The binder covers a patch of a bacterial mRNA interferase where strands meet several loops, a surface that mixes small nonpolar side chains and prolines with polar groups and lysines. The binder is an antibody Fv, made of a heavy and a light variable domain.

Target: MRGSLVTIAMQGDFGKPRPALIIQANQFSEHTSVTVLPITSTLVPAPLLRITLQPDSKNGLQKTSQVMIDKIMTVRCEKVSTAFGSIHADKMVEIERCLAVFLGIVK

Starting design: VH: QVQLVQSGAEVKKPGSSVKVSCKASGGTAKVYAISWVRQAPGQGLEYLGEVLLFALQINYNKKFKGRVTITADKSTSTAYMELSSLRSEDTAVYYCARSDYRGGDDVGSMAYWGQGTMVTVSS VL: DVVMTQSPLSLPVTLGQPASISCRSSQSLLDDDGDDELNWFQQRPGQSPRRLIYKASNRSSGVPDRFSGSGSGTDFTLKISRVEAEDVGVYYCMQSYSKTPTFGQGTKLEIK

Modelled complex:
């Protein structure tokens, strides 16, 4: 489900599961893979590439975290957990705008 | 509240294999790993490998040269560790331990431990 | 592999007195999230290990507050403010920074 926060298992990485935001449109939900933005708790000042999320009961995050706009990835569905939370609509709009800029769709 | 229950003690001959089970129950975490750690009599603790259950993602300690095989059954929340080509120095208590992951937060490794399974390798 | 070195290996303590156990790693355990991936375990005679401390200083649920962890990077300490009879056992540090967790040799705490 687009806007869900999930845990993903990453191969060839440090082997540590990490949180991610599903950005794949719901019309493709039967696909065998899911497109996500990874989330980090290592905070950096990069306003177009890192969108800060404060933890709350809706998003289910435990610490201040950042969505990584420039690290879009596709993972197989079996490497994606059930959702632990969902993103607020205003943050999703912000993320979508930053994605459009990063991908060169808009200026 | 999390419980890890292991299969019973085993006596094995050198050259054979042993398979130990670990059934997890309880707790609220949806994402967790089951690790395997052994302890020879009077000795310290040694990591063998782990499985991240929901993804069936496995990591091994390379020291065992492929003698350890870890599997899991998600439907029963049970992990298995098989050690092949047994030698007398493999005589140990084999523990499973559980590490939970919650909402982008790692609550530390090996928070919960099974009761241990004694494996004795003798001729 | 990350080598974990504990001292002392044997620790006789008088009941009610403090105890301190040192753990050193061959490399920094500080991860990208700013957490030191160092854990402390207690193993009472005949029992499974029990986690006391995770991420260097966080007490696990149900662990008495007389246990505390400190340190960062490569040098870590477990302290028991007042040793009780039930504290007898072997204490292990473990790094969970690398793909292959490794344990210290253990420190046997005993009442003299």

Every complex described here is a computed model, and every outcome is a prediction drawn from it rather than a measurement. Binder residues carry H: for the heavy chain or L: for the light, and target residues have no prefix. Numbering runs sequentially along each chain instead of following an antibody scheme. Each mutant is made from, and compared with, the running best, initially the starting design.

What is your verdict on H:F54V + H:G103N: a help, a hindrance, or neither?

Result: A predicted hindrance, so the starting design stays. In CDR-H2, H:F54 rests against K79, V80 and S81, whereas the smaller valine only grazes E78 and V80. In CDR-H3, H:G103 shares a backbone hydrogen bond with Q62, which asparagine trades for packing against Q62 and F84. Either loss could be responsible.

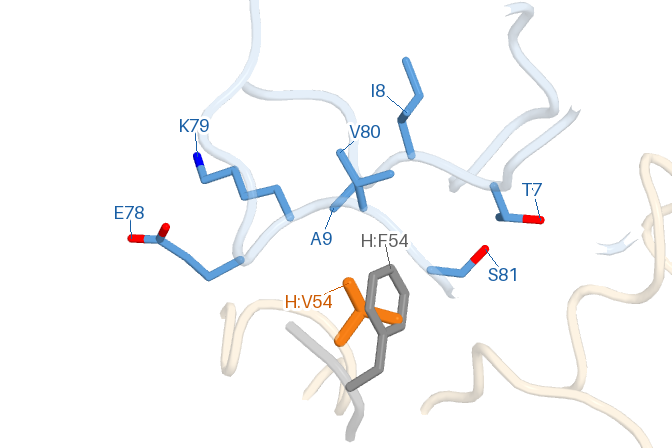
H:F54V beside target K79, V80 and S81, with the old side chain gray, the new one orange and target residues blue. In every panel, a dashed line is a polar contact in that particular model; the description keeps to bonds found in a majority of the models.

Does the binder bind the target better with H:L53M?

Result: Yes, better in the prediction, and this mutant becomes the running best. Neither leucine nor methionine at this CDR-H2 position keeps a consistent contact with the target, so the contacts do not explain the gain.

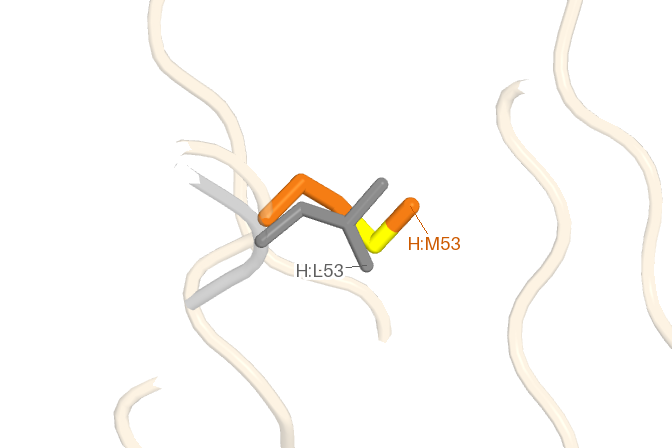
H:L53M, with no target residue near enough to be drawn.

What does H:R102I + L:Y97V do to affinity for the target?

Result: It raises predicted affinity, and both replacements carry forward. In CDR-H3, H:R102 merely brushes Q62, while isoleucine settles against it. Shedding a positive charge may also suit this lysine-bearing surface. In CDR-L3, neither L:Y97 nor its valine replacement engages the target, but the pair's separate contributions are unknown.

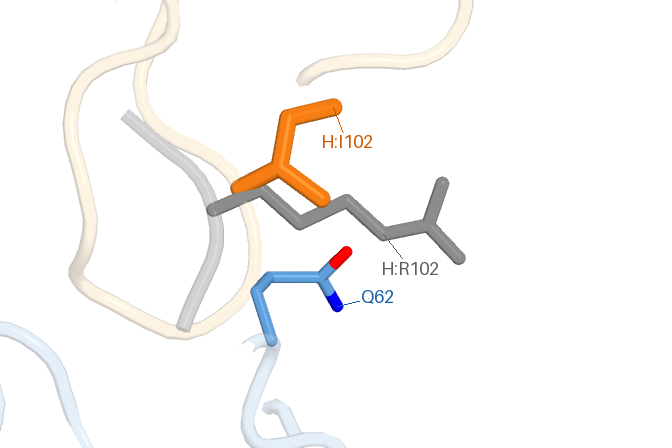
H:R102I beside target Q62.

Is H:G104Q harmful or helpful?

Result: Harmful, according to the model, and it is set aside. H:G104 in CDR-H3 lies lightly against T7, P17, R18, P19 and F84. Glutamine packs against P19 and K63 and hydrogen-bonds to the K63 backbone. New contacts need not mean a better design: glycine's small size or backbone freedom may matter more here.

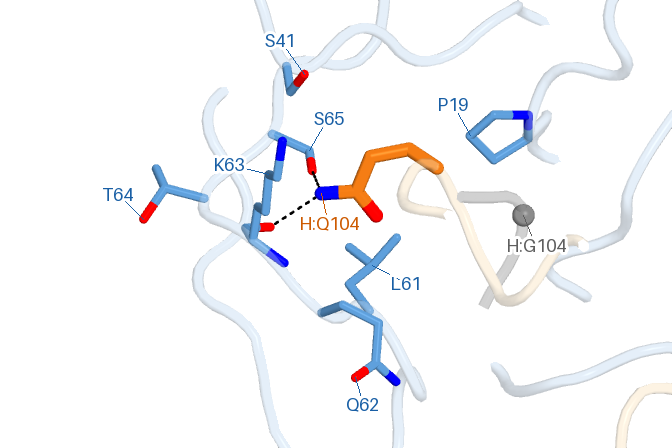
H:G104Q near target P19, Q62 and K63.

Could you say whether H:Q57F is a favourable change for binding?

Result: No, it is predicted to be strongly unfavourable. H:Q57 in CDR-H2 hydrogen-bonds to K79 and the backbone of M10. Phenylalanine lacks the amide needed for those bonds and finds no lasting contact in exchange, which probably explains the drop. H:A55 also loses its packing against K79, and H:D105 its salt bridge with K63. Glutamine stays.

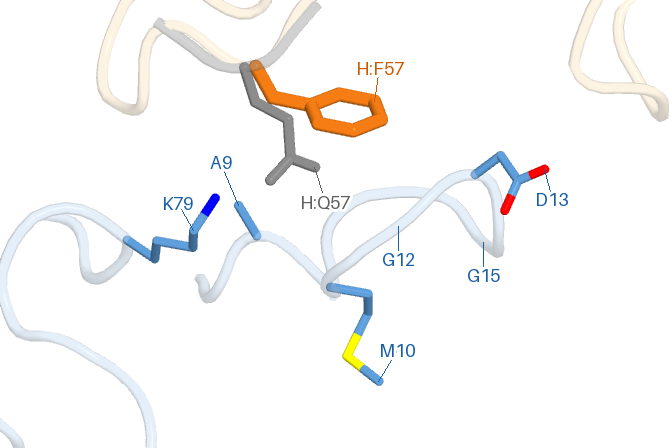
H:Q57F near target A9, M10 and K79.

Is binding to the target diminished in the H:K30R mutant?

Result: No, predicted binding is about the same, and the running best is unchanged. H:K30 in CDR-H1 only skims T82, and arginine has no stable partner. A swap that preserves charge at the rim seems to matter little.

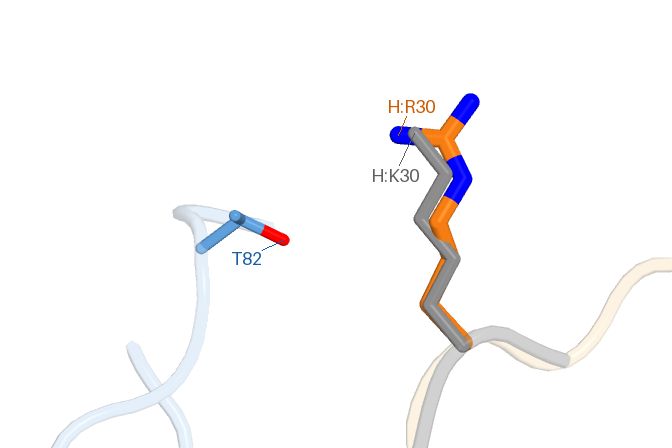
H:K30R near target T82.

Would you call H:G104S + L:D32S a help, a hindrance, or neither?

Result: A large predicted hindrance, and neither is kept. H:S104 makes only glancing contact with P19, S41 and K63. In CDR-L1, L:D32 has a backbone hydrogen bond to T42, while its serine replacement lies against F14 instead. The cost could come from that lost bond, the lost negative charge or the loss of glycine.

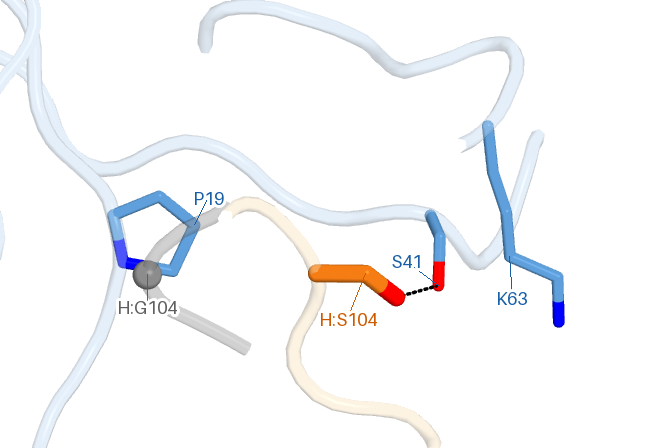
H:G104S near target P19, S41 and K63, with the old binder laid onto the new pose.

Does the binder hold the target better with H:G103N + L:D31E?

Result: No, worse in the model, so the running best stands. In it, H:G103 only brushes the target. Asparagine hydrogen-bonds to the G60 backbone and packs against G60 and F84, but the contact between H:I102 and Q62 disappears. In CDR-L1, L:D31 forms a salt bridge with K16 that the longer glutamate fails to keep, suggesting that reach matters as well as charge. The bond from L:D32 to T42 goes too.

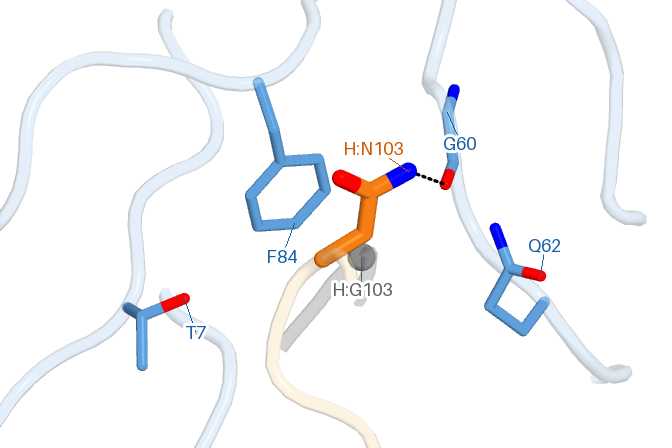
H:G103N near target G60, Q62 and F84.

What happens to affinity with H:A55L + L:G34Y?

Result: Predicted affinity falls sharply, and both are dropped. In CDR-H2, leucine retains alanine's contact with K79 and adds A9. In CDR-L1, tyrosine turns glycine's faint touch on T42 into packing and a backbone hydrogen bond. However, H:L52 loses A9, H:F54 loses K79, and H:D105 loses its salt bridge with K63. The added bulk may be displacing other parts of the interface.

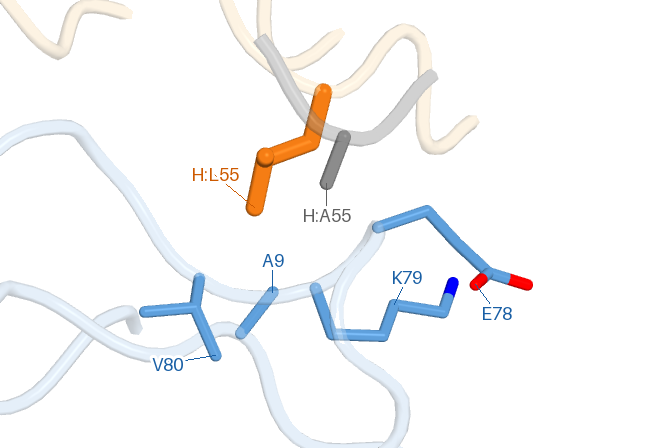
H:A55L near target A9 and K79.

Is H:V31A + H:G103R harmful or helpful?

Result: Very harmful, by prediction, and neither carries forward. In CDR-H1, alanine still meets T7 as H:V31 does. H:R103 bonds to the G60 backbone and lies against G60, L61 and F84, which glycine scarcely reaches. As with asparagine, H:I102 loses Q62, hinting at crowding, although the smaller H:A31 may share the blame.

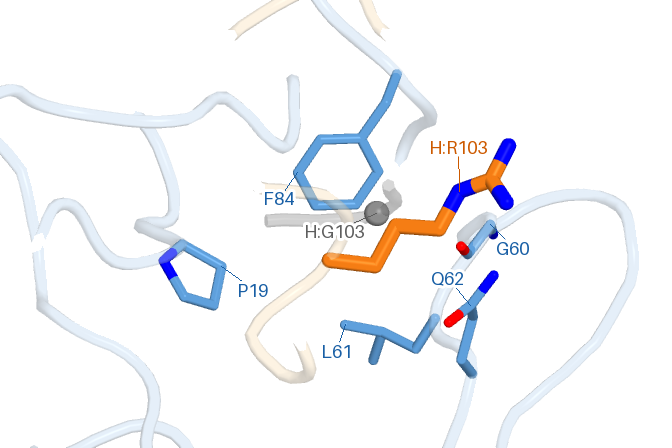
H:G103R near target G60, L61, Q62 and F84.

Would you say H:D105Q + H:D106S is a favourable change for binding?

Result: Yes, it is predicted to be favourable, and it becomes the running best. These CDR-H3 aspartates form salt bridges, H:D105 with K63 and H:D106 with K16. Both bridges go: glutamine packs against P19, and serine has no regular partner. Charged groups are costly to pull out of water and adjacent acids repel, so these bridges may be worth less than they appear. Neither replacement can be credited alone.

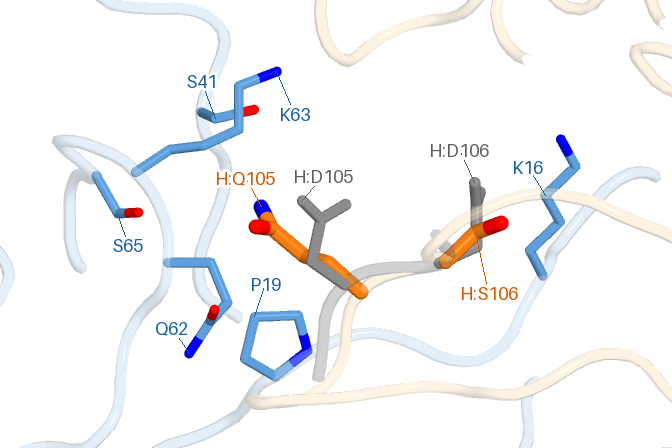
H:D105Q + H:D106S near target K16, P19 and K63.

Is binding diminished in the H:G104V + L:D33S mutant?

Result: Yes, modelled binding is greatly diminished, and the pair is discarded. Valine presses against P19, which glycine only grazes, while H:Q105 shifts from P19 to Q62. In CDR-L1, serine preserves the hydrogen bonds of L:D33 to S41 and K63 but gives up the packing against S41 and the charge. Crowding at H:104 is again plausible, though the light-chain change may contribute.

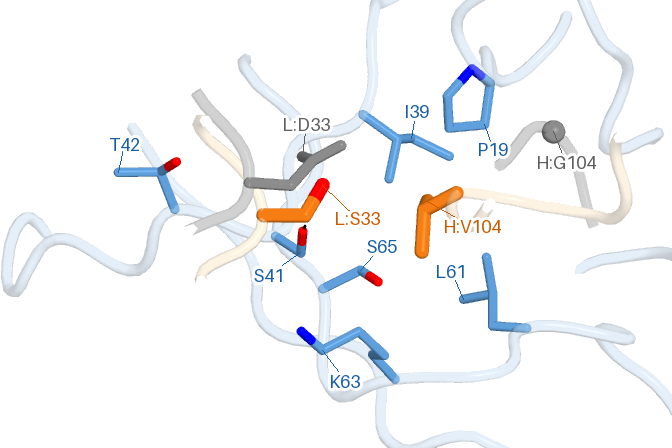
L:D33S + H:G104V near target P19, S41 and K63.

How do you judge H:F54I + H:G103A: a help, a hindrance, or neither?

Result: A hindrance in the prediction, so neither stays. Isoleucine keeps the phenylalanine's contact with S81 but not with K79 or V80. Alanine turns glycine's light touch on F84 into packing, while H:L52 loses A9 and H:Q105 loses P19. The missing ring, the added methyl group or both could be at fault.

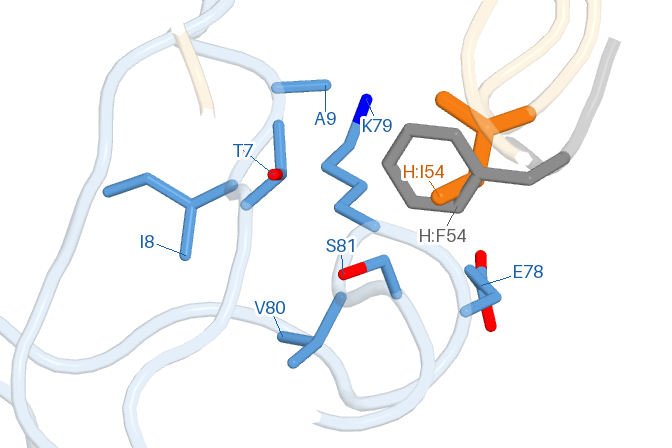
H:F54I beside target K79, V80 and S81.

Does the binder bind better with H:V31M + H:Q57I?

Result: No, it is predicted to bind far worse, and the running best holds. Methionine keeps valine's contact with T7 and adds P17. Isoleucine exchanges the hydrogen bonds of H:Q57 to M10 and K79 for packing against A9, which H:L52 loses. The resemblance to H:Q57F points toward the missing amide, without clearing the methionine.

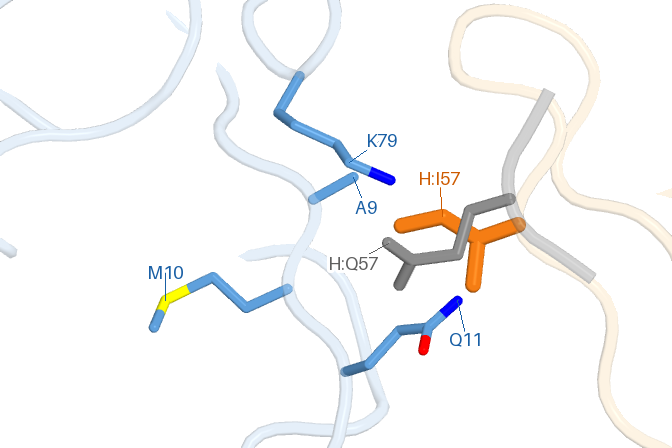
H:Q57I near target A9, M10 and K79.

What does L:E37R do to affinity for the target?

Result: It leaves predicted affinity about unchanged and is not adopted. L:E37 in CDR-L1 hardly touches K16, and arginine brings a like charge near that lysine. Repulsion might be expected, but the position may be too loosely engaged for it to count.

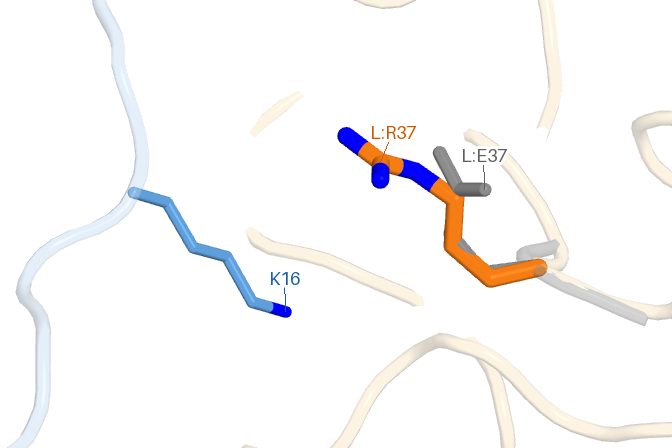
L:E37R near target K16.

The overall best design carries H:L53M + H:R102I + H:D105Q + H:D106S + L:Y97V. It is predicted to bind far better than the start, and its interface is modelled with confidence.

Final design: VH: QVQLVQSGAEVKKPGSSVKVSCKASGGTAKVYAISWVRQAPGQGLEYLGEVLMFALQINYNKKFKGRVTITADKSTSTAYMELSSLRSEDTAVYYCARSDYIGGQSVGSMAYWGQGTMVTVSS VL: DVVMTQSPLSLPVTLGQPASISCRSSQSLLDDDGDDELNWFQQRPGQSPRRLIYKASNRSSGVPDRFSGSGSGTDFTLKISRVEAEDVGVYYCMQSVSKTPTFGQGTKLEIK

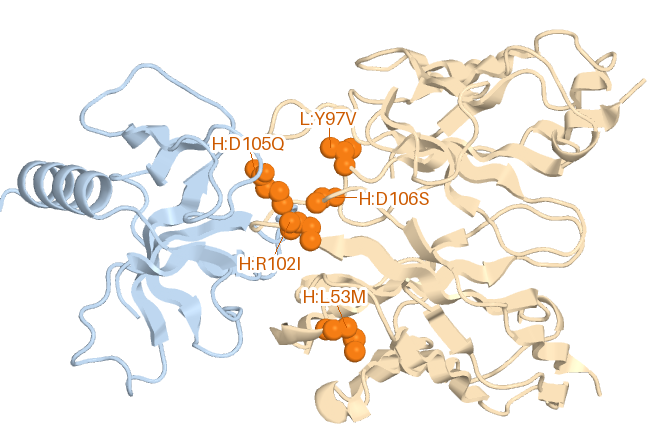
The whole final complex, with the target pale blue, the binder pale orange and side chains that differ from the start as orange spheres.

Against this target, the predictions favour a CDR-H2 that combines nonpolar packing with a polar anchor. H:L52 covers A9 and P17, aromatic H:F54 spans K79 to S81, and small H:A55 meets K79. The anchor is the amide of H:Q57, bonded to M10 and K79, and both mutants that make it hydrophobic fare far worse. In CDR-H1, H:V31 supplies nonpolar contact with T7.

In CDR-H3, they favour uncharged side chains: H:Y101 on P17, H:I102 on Q62 and H:Q105 on P19, followed by serine at H:106. Glycine is preferred at H:103 and H:104, since every mutant replacing either does worse, though only H:104 is tested alone. The light chain provides polar contacts, with L:D32 bonding to T42, L:D33 to S41 and K63, L:D35 pairing with K63, and L:S96 making a backbone hydrogen bond to K16.

The predictions argue against stripping away the H:Q57 amide and, less directly, against shrinking H:F54, disturbing the CDR-L1 aspartates or enlarging H:A55 and L:G34 together. Filling small positions to gain contacts repeatedly comes with lost contacts elsewhere, so judge each replacement by the whole modelled interface.